Designing a minibinder against UPF0235 protein A2Z19_05945

Our target is UPF0235 protein A2Z19_05945, from unclassified Deltaproteobacteria.

Here is its sequence: MSKDYSSPDGTYVTLKIHLHPRAAHEEINGLRGDSVKVRVTAPALEDKANAALKKFVAKKLKIAVSHVEIIAGHHSREKLLRISGVTKAEVEKAFGIPLPPG

And here is our starting binder, 94 residues long: SYYDYIYSIDVASLSQRQTNHYVEVYSFRDNLLRQNPGLSRRQRRRARRALNKEFYEYAQRLQREGPGLTEQQLRQLARETMRRLERALRRVIQ

Predicted complex (target, then binder):
Amino acid sequence: MSKDYSSPDGTYVTLKIHLHPRAAHEEINGLRGDSVKVRVTAPALEDKANAALKKFVAKKLKIAVSHVEIIAGHHSREKLLRISGVTKAEVEKAFGIPLPPG
Amino acid sequence: SYYDYIYSIDVASLSQRQTNHYVEVYSFRDNLLRQNPGLSRRQRRRARRALNKEFYEYAQRLQREGPGLTEQQLRQLARETMRRLERALRRVIQ
């Protein structure tokens, strides 16, 4: 257990997301407080909107969808995303925005 | 279908400190499952259920009591929860 699997700080980027379904196109739409605003084209059905969010973020970062996980707020527009295999700087570059300090 | 990761916690209500500890404990639980790939299908199901129960209790307590806790108390709650998660897994696998 003490082997290098450990720290969320060392292996993950965590994002607060404010999700807007039923958008005309998918996009990163700036910040809302400390949340990244994300628009997806999927309907406002929970499982479809959540799947679209994971897929869009994975595509934007050029990583596998399995590296993008919703870890809180599945039933809410306000979500907590955990993303593995990337750095904060890589996410900022891909999203075109500075992320809130974490 | 079981969504063991979503326990109705209100993300908008968490402070940054609470969010950091939530992520730490969530990731610890996830690591416990990943670091035990040799579990049978039945053992894995039992482990997931037991760990999710402990995590759910943590998440509810964090949301309910967290605003009144100091950073040291939040860290202690997280550490205690991680110990409970380890014990819960051990009881499943003996």

Every structure and every effect on binding that I describe comes from a computer prediction, with nothing measured in a laboratory.

Introduce Ser8Asp, Asn31Ala and Arg34Lys into the binder, and what you get is a predicted improvement in binding. Ser8, in a binder loop, has no lasting contact. Asp8 settles against target residues Ala72 to His75 and hydrogen bonds to the backbone of Gly73, His74 and His75, plus the His74 side chain. A carboxylate is well suited to gathering backbone NH groups in a loop like this. On the binder's first helix, Lys34 forms a salt bridge with target Asp9, while Ala31 stays uninvolved. The binder also shifts, and its Tyr5 reaches target Asp47 and His75. Asp8 looks important, but the mutations arrive together. We carry all three into our baseline, the best design so far.

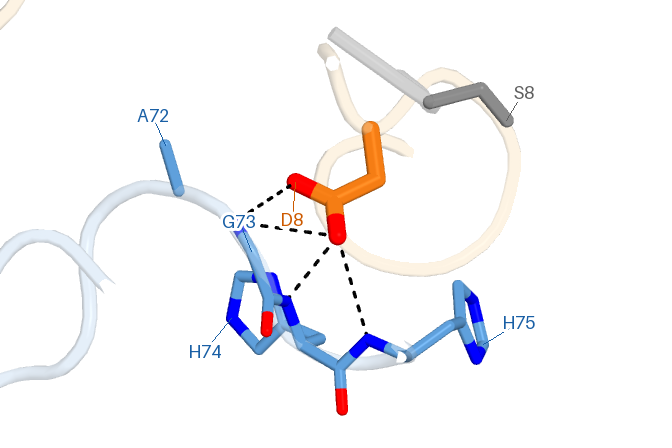
Ser8Asp beside target Ala72 to His75, with the old side chain in gray, the new one in orange and target residues in blue. In every panel, a dashed line is a polar contact in that particular model; the description keeps to bonds found in a majority of the models.

Next the change is Ser27Asp, Phe28Tyr and Gln35Arg, and the computed verdict is neutral for binding. On the first helix, Asp27 turns serine's hydrogen bond with target Arg82 into a salt bridge and rests on target Tyr12 instead of Tyr5. Binder positions 28 and 35 remain uninvolved. Perhaps one polar link simply substitutes for another. The baseline stays.

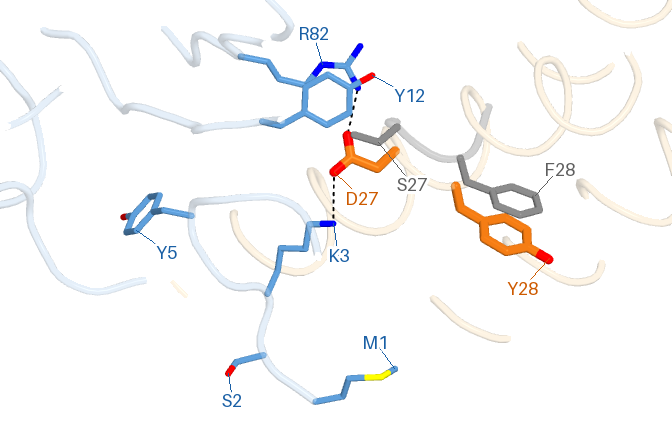
Ser27Asp and Phe28Tyr with target Tyr5, Tyr12 and Arg82.

With Asp8Leu, Asp30Gln and Ala31Gln, the modelled grip on the target is far looser than before. Leucine's side chain cannot hydrogen bond, and position 8 lets go of the target loop. Binder Gln30 gives up the salt bridge to target Arg82, and the binder shifts. Its Gln31 does hydrogen bond to target Asp9, apparently too little compensation.

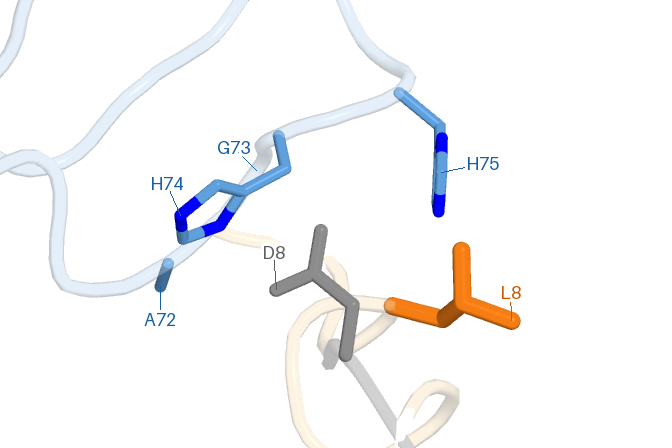
Asp8Leu with target Ala72 to His75.

For Glu24Lys, Asp30Tyr and Glu86Asn, the predicted change in binding is a decrease. Binder Tyr30 leans on target Asp9 but loses the salt bridge to Arg82, and binder Tyr5 loses its hydrogen bonds to target Asp47 and His75. Those losses may explain it, since binder position 24 only grazes the target and position 86, on the third helix, has no partner there.

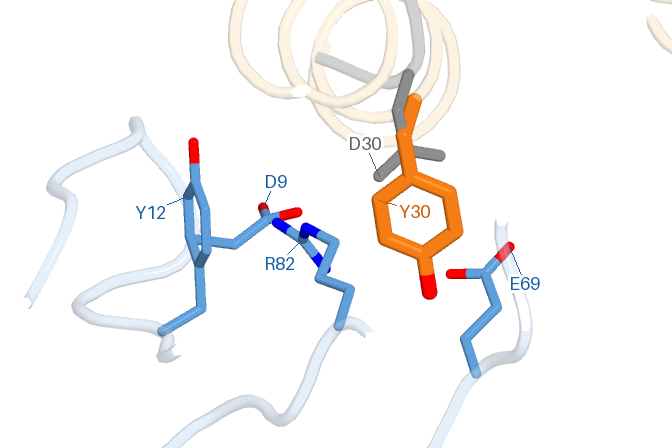
Asp30Tyr with target Asp9, Tyr12, Glu69 and Arg82.

So here's the deal with Asp8Glu, Val23Ile and Tyr26Trp: this design is expected to bind worse. The longer Glu8 keeps most of aspartate's contacts but misses the backbone bond to target His75. Binder Trp26 covers the same surface as tyrosine but, lacking the hydroxyl, drops the hydrogen bond to target Glu69. Binder Ile23 packs more fully, against target Tyr12, Thr14 and Leu80, so extra packing seems not to repay the lost bonds.

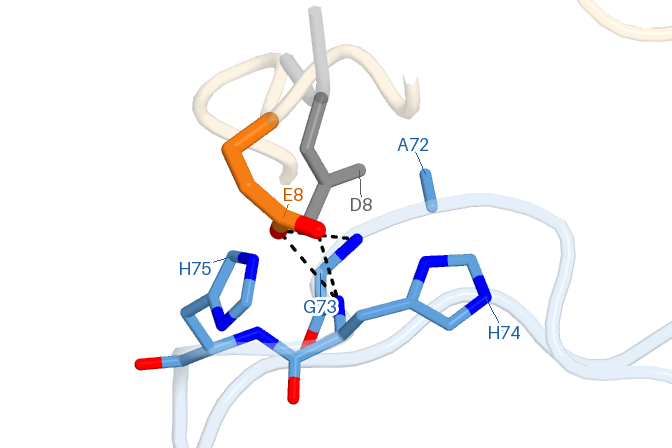
Asp8Glu with target Ala72 to His75.

Predicted binding strength with Ala12Gly, Tyr26Lys and Lys34Glu seems far lower than for the baseline. Binder Tyr26 spans target Glu69, Ile71 and Arg82, whereas lysine keeps only Ile71. Reversing the charge at binder position 34 removes the salt bridge to target Asp9. Either loss could matter, while binder position 12 merely brushes target Glu78 before and after.

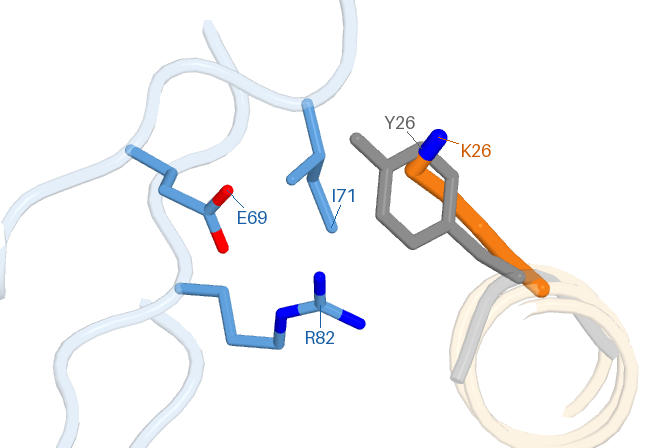
Tyr26Lys with target Glu69, Ile71 and Arg82.

Introduce Ser27Thr, Phe28Tyr and Asp30Lys, and you get an improvement in computed binding. Binder Lys30 trades the salt bridge with target Arg82 for bridges to Asp9 and Glu69, and lies against Pro8. Those acids plausibly offset having the positive Arg82 nearby. Binder Thr27 keeps the hydrogen bond to that arginine and adds packing against it and target Ser7, while binder Tyr28 gains contact with target Tyr5. The design gains even though binder Tyr26 loses target Glu69 and binder Lys34 loses target Asp9. All three mutations join the baseline.

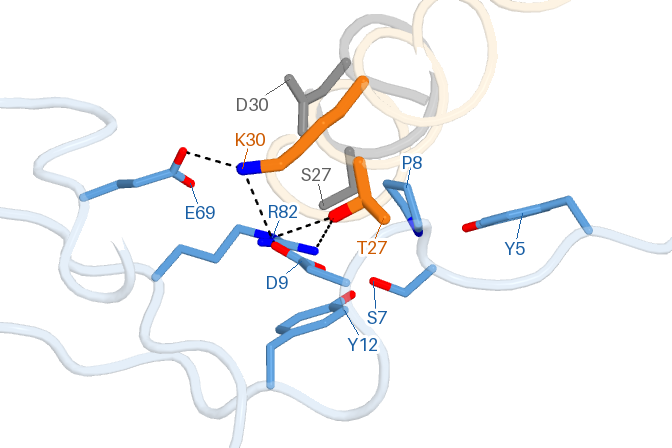
Ser27Thr and Asp30Lys with target Ser7, Pro8, Asp9, Glu69 and Arg82.

Now the change is Asn20Ser, Glu24Asp and Gln35Asn, and the predicted verdict is neutral. All three sit on the first helix. Ser20 loses a faint touch on target Gly102, the shorter Asp24 withdraws from target Tyr5, and Asn35 just reaches that ring. These look like peripheral contacts, and the baseline is unchanged.

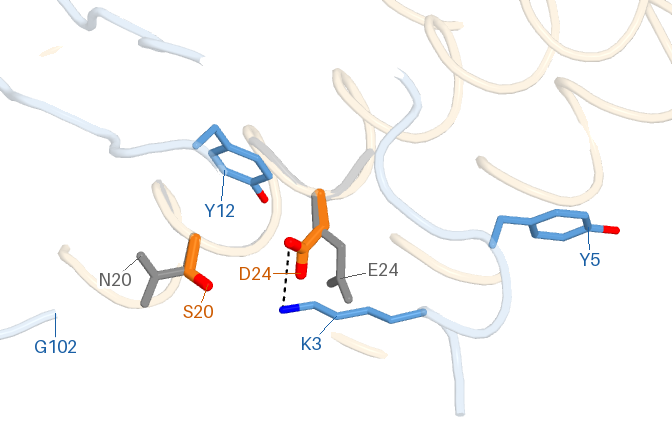
Glu24Asp and Asn20Ser with target Tyr5, Tyr12 and Gly102.

With Ile6Gly, Asn20Ser and Gln35Asn, the modelled grip is tighter than before. Binder Asn35 packs against target Tyr5, where glutamine has no lasting contact, while Gly6 and Ser20 do not engage. Elsewhere, binder Tyr26 regains its hydrogen bond to target Glu69 and binder Ala12 meets target Glu78, though binder Tyr5 leaves target His75. Two of these mutations appear in the previous design too, so the difference lies in adding Gly6, keeping Glu24, or both. Glycine might let the loop relax, but the contacts don't settle it. This becomes our baseline.

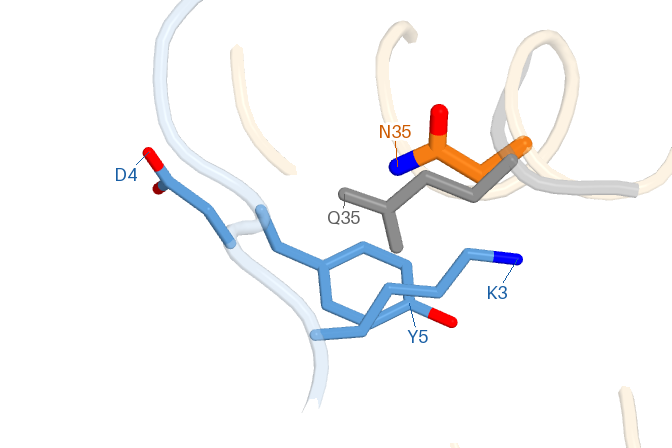
Gln35Asn with target Lys3, Asp4 and Tyr5.

For Tyr2Leu, Tyr26Ile and Asn36Ile, the computed change in binding is a large decrease. Binder Ile26 holds target Ile71 but loses Glu69 and Arg82, suggesting that hydrophobicity cannot replace tyrosine's reach and hydroxyl. In the binder's loops, Leu2 loses the contact with target His75, and position 36 remains uninvolved.

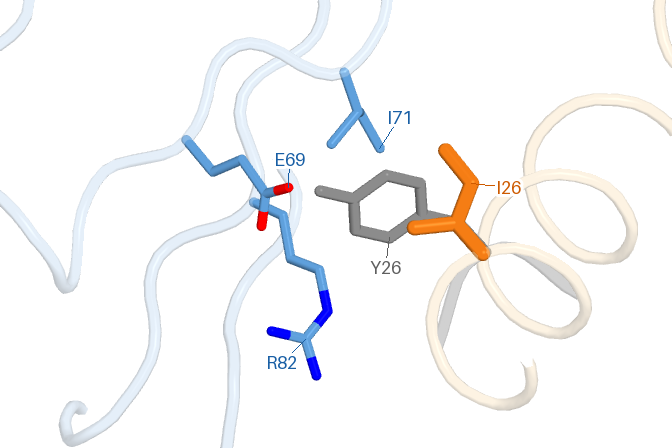
Tyr26Ile with target Glu69, Ile71 and Arg82.

Here's the deal with Tyr5Leu, Leu14Phe and Asn35Glu: the design is predicted to bind far worse. Binder Leu5 only skims target His74, where tyrosine packs, and binder Glu35 loses target Tyr5. Binder Phe14 preserves the hydrogen bond to target Lys16, which needs only the binder's backbone. Notice that binder Asp8 also loses bonds to target Gly73 and His74, so its hold may depend on its neighbours.

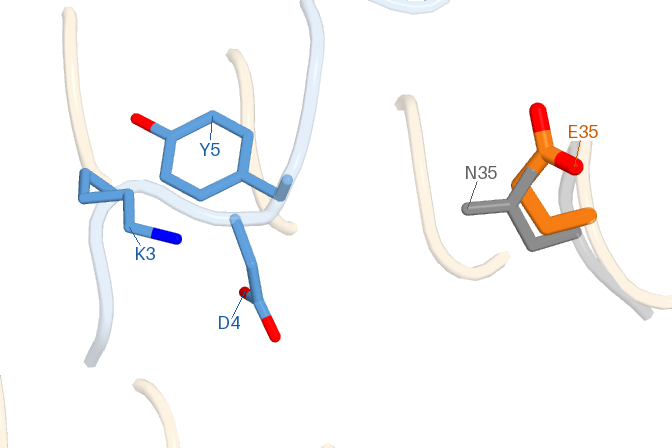
Asn35Glu with target Lys3, Asp4 and Tyr5.

Modelled binding strength with Gln16Asn, Tyr22Phe and Ala31Met seems lower than for the baseline. On the first helix, Phe22 still packs against target Ile71, Ala72 and Leu80, but has no hydroxyl to bond to the Ile71 backbone, a plausible cost. Binder Met31 keeps target Pro8 but loses Tyr5, and binder position 16 stays marginal.

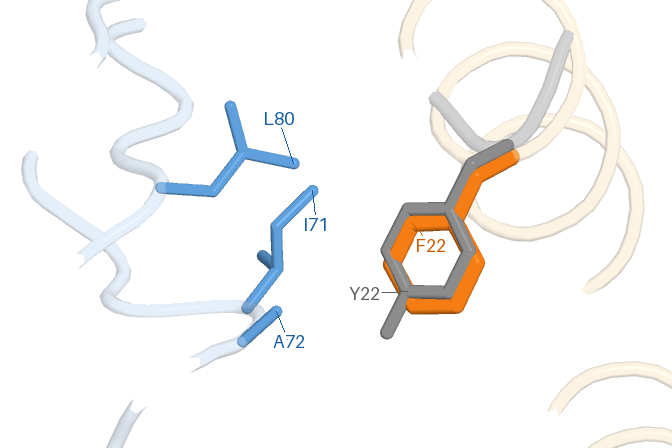
Tyr22Phe with target Ile71, Ala72 and Leu80.

Introduce Gln16Asp, Lys30Ala and Asn35Leu, and what you get is a predicted decline in binding. Binder Ala30 loses lysine's salt bridges to target Asp9 and Glu69, and binder Asp16 puts a negative charge near target Asp34. Binder Leu35 maintains the contact with target Tyr5, so the charge changes are the likelier cause.

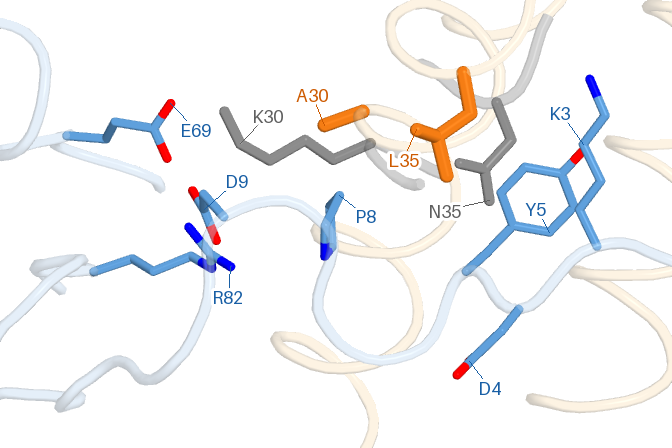
Lys30Ala and Asn35Leu with target Tyr5, Pro8, Asp9 and Glu69.

When the change is Asp8Ser, Tyr28Phe and Lys30Asp, the computed verdict is strongly destabilizing for binding. Each restores a starting residue. Binder Ser8 releases the target loop, and Asp30 recovers the bridge to target Arg82 but sits near the like charge of Glu69. Binder Phe28 still rests on target Tyr5, which points toward the other two mutations.

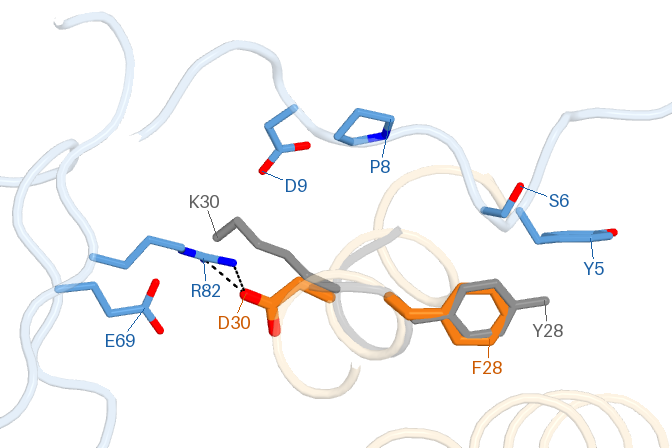
Lys30Asp and Tyr28Phe with target Tyr5, Asp9, Glu69 and Arg82.

With Asp8Tyr, Thr19Ile and Asn35Arg, the predicted grip is far looser. The bulky Tyr8 replaces aspartate's hydrogen bond network with a glancing touch on target His75, probably a major cost. Binder Arg35 leaves target Tyr5. Binder Ile19 keeps threonine's packing against target Lys16 and Leu80, but binder Leu14 loses its backbone bond to that lysine.

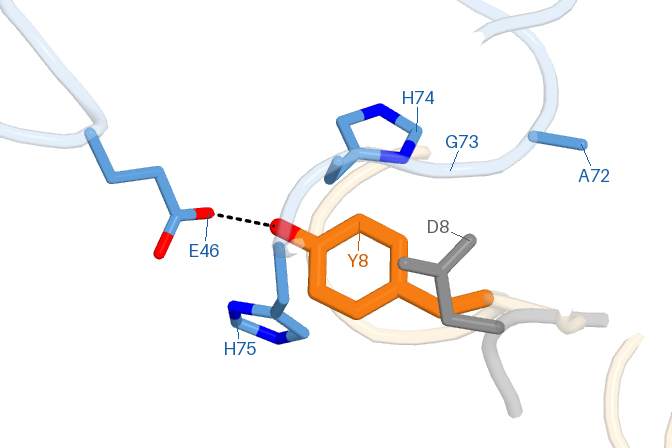
Asp8Tyr with target Glu46 and Ala72 to His75.

For Asp8Ser, Lys34Arg and Asn35Gln, the expected change in binding is a decrease. Binder Arg34 stays against target Pro8, though without lysine's hydrogen bond, and binder Gln35 adds a hydrogen bond to target Tyr5. The clearest loss is again at binder position 8, where the short, uncharged serine fails to hold the target loop.

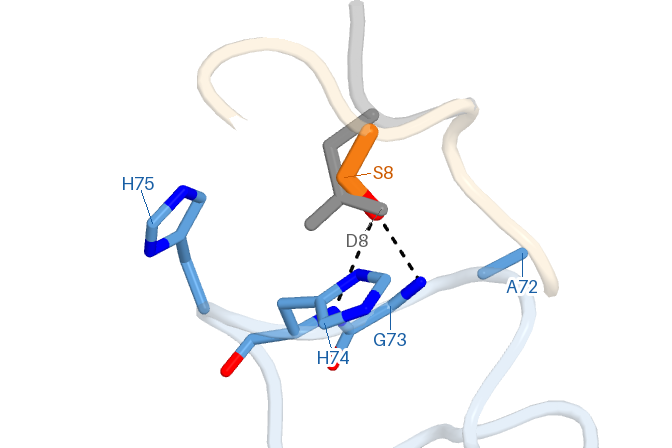
Asp8Ser with target Ala72 to His75.

So here's the deal with Tyr2Phe, Tyr26Glu and Ala31Val: modelled binding is far worse. Binder Glu26 gains a salt bridge to target Arg82 but loses Glu69. Binder Phe2 loses target His75, binder Val31 loses target Tyr5, and binder Lys30 no longer bridges to target Asp9. The new charge pair apparently cannot cover such widespread losses.

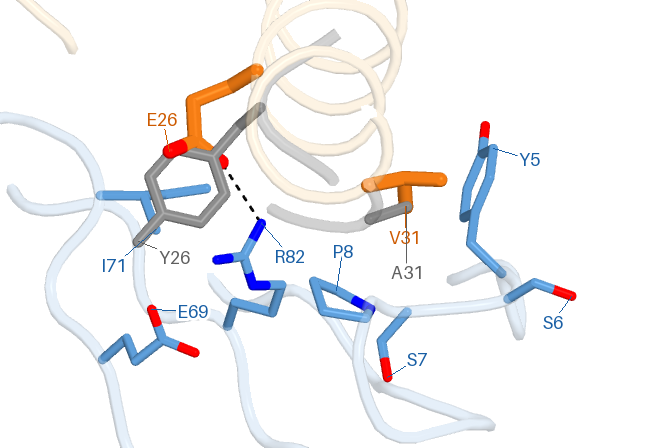
Tyr26Glu and Ala31Val with target Tyr5, Pro8, Glu69, Ile71 and Arg82.

Computed binding strength with Ala12Arg, Tyr22Phe and Glu24Asp seems lower than for the baseline. Binder Arg12 touches target Glu78 as alanine does, without forming a salt bridge, and binder Asp24 makes only faint contacts. Phe22 again loses the bond to the target's Ile71 backbone. That repetition argues for the hydroxyl, although neither design isolates it.

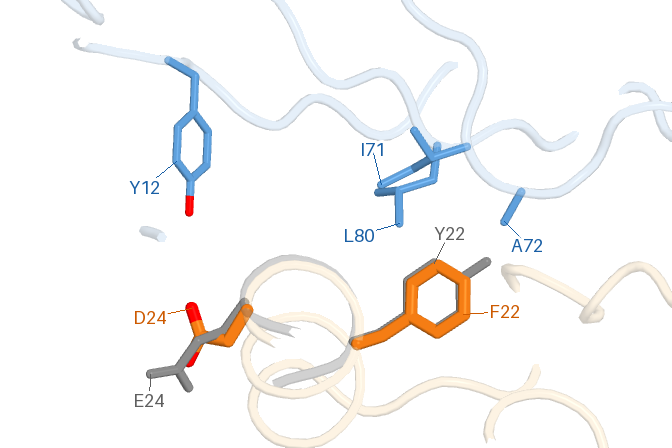
Tyr22Phe and Glu24Asp with target Tyr12, Ile71, Ala72 and Leu80.

Introduce Tyr5Leu, Asp8Ser and Tyr26Ser, and you get a steep decline in predicted binding. Binder Leu5 and Ser8 both disengage from the loop around target His74, and the small Ser26 only brushes target Ile71, leaving Glu69 and Arg82. Two parts of the interface appear to weaken at once.

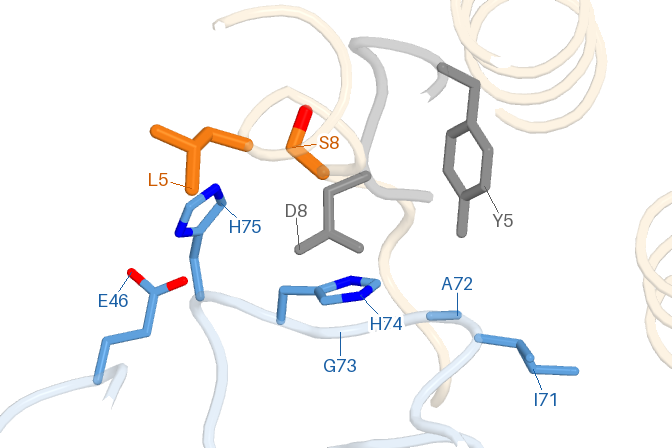
Asp8Ser and Tyr5Leu with target Ala72 to His75.

The best design overall is therefore the ninth, predicted to bind far better than the start, with a confidently modelled interface. It carries Ile6Gly, Ser8Asp, Asn20Ser, Ser27Thr, Phe28Tyr, Asp30Lys, Asn31Ala, Arg34Lys and Gln35Asn.

Here is its sequence: SYYDYGYDIDVASLSQRQTSHYVEVYTYRKALLKNNPGLSRRQRRRARRALNKEFYEYAQRLQREGPGLTEQQLRQLARETMRRLERALRRVIQ

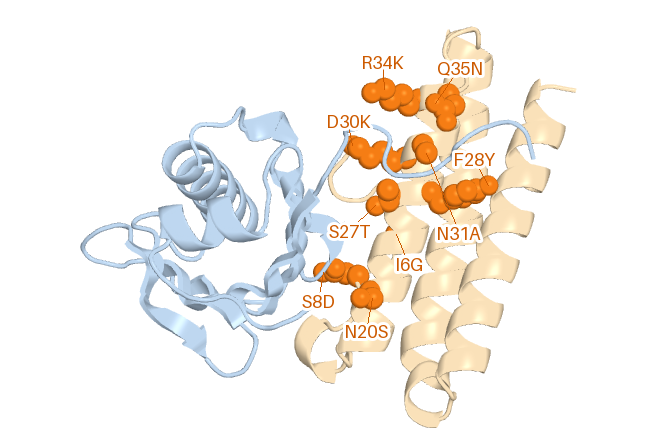
The whole final complex, with the target in pale blue, the binder in pale orange and side chains that differ from the start as orange spheres.

So what does this target want? Because the mutations come in groups, each preference is an inference. In the binder's opening loop, the predictions favor aspartate at position 8 to hydrogen bond with target Gly73 to His75, supported by tyrosines at 2 and 5 against the histidines. Binder Val11, never varied, supplies broad packing, and the backbone of position 14 bonds to target Lys16.

Along the first helix, they favor tyrosines at 22 and 26, whose rings pack around target Ile71 while their hydroxyls reach its backbone and target Glu69. Binder Thr19 and Val23 add packing alongside. Further on, they favor a hydrogen bonding residue such as threonine at 27 for target Arg82, and lysine at 30 for target Asp9 and Glu69. An aromatic ring at 28, a small alanine at 31, lysine at 34 and asparagine at 35 cover target Tyr5 and Pro8.

The predictions argue against replacing binder Asp8 or Tyr26, even with close relatives, and against removing the hydroxyl of Tyr22 or the positive charge of Lys30. Every design that does one of these things is predicted to bind less well, even when it gains a contact somewhere else.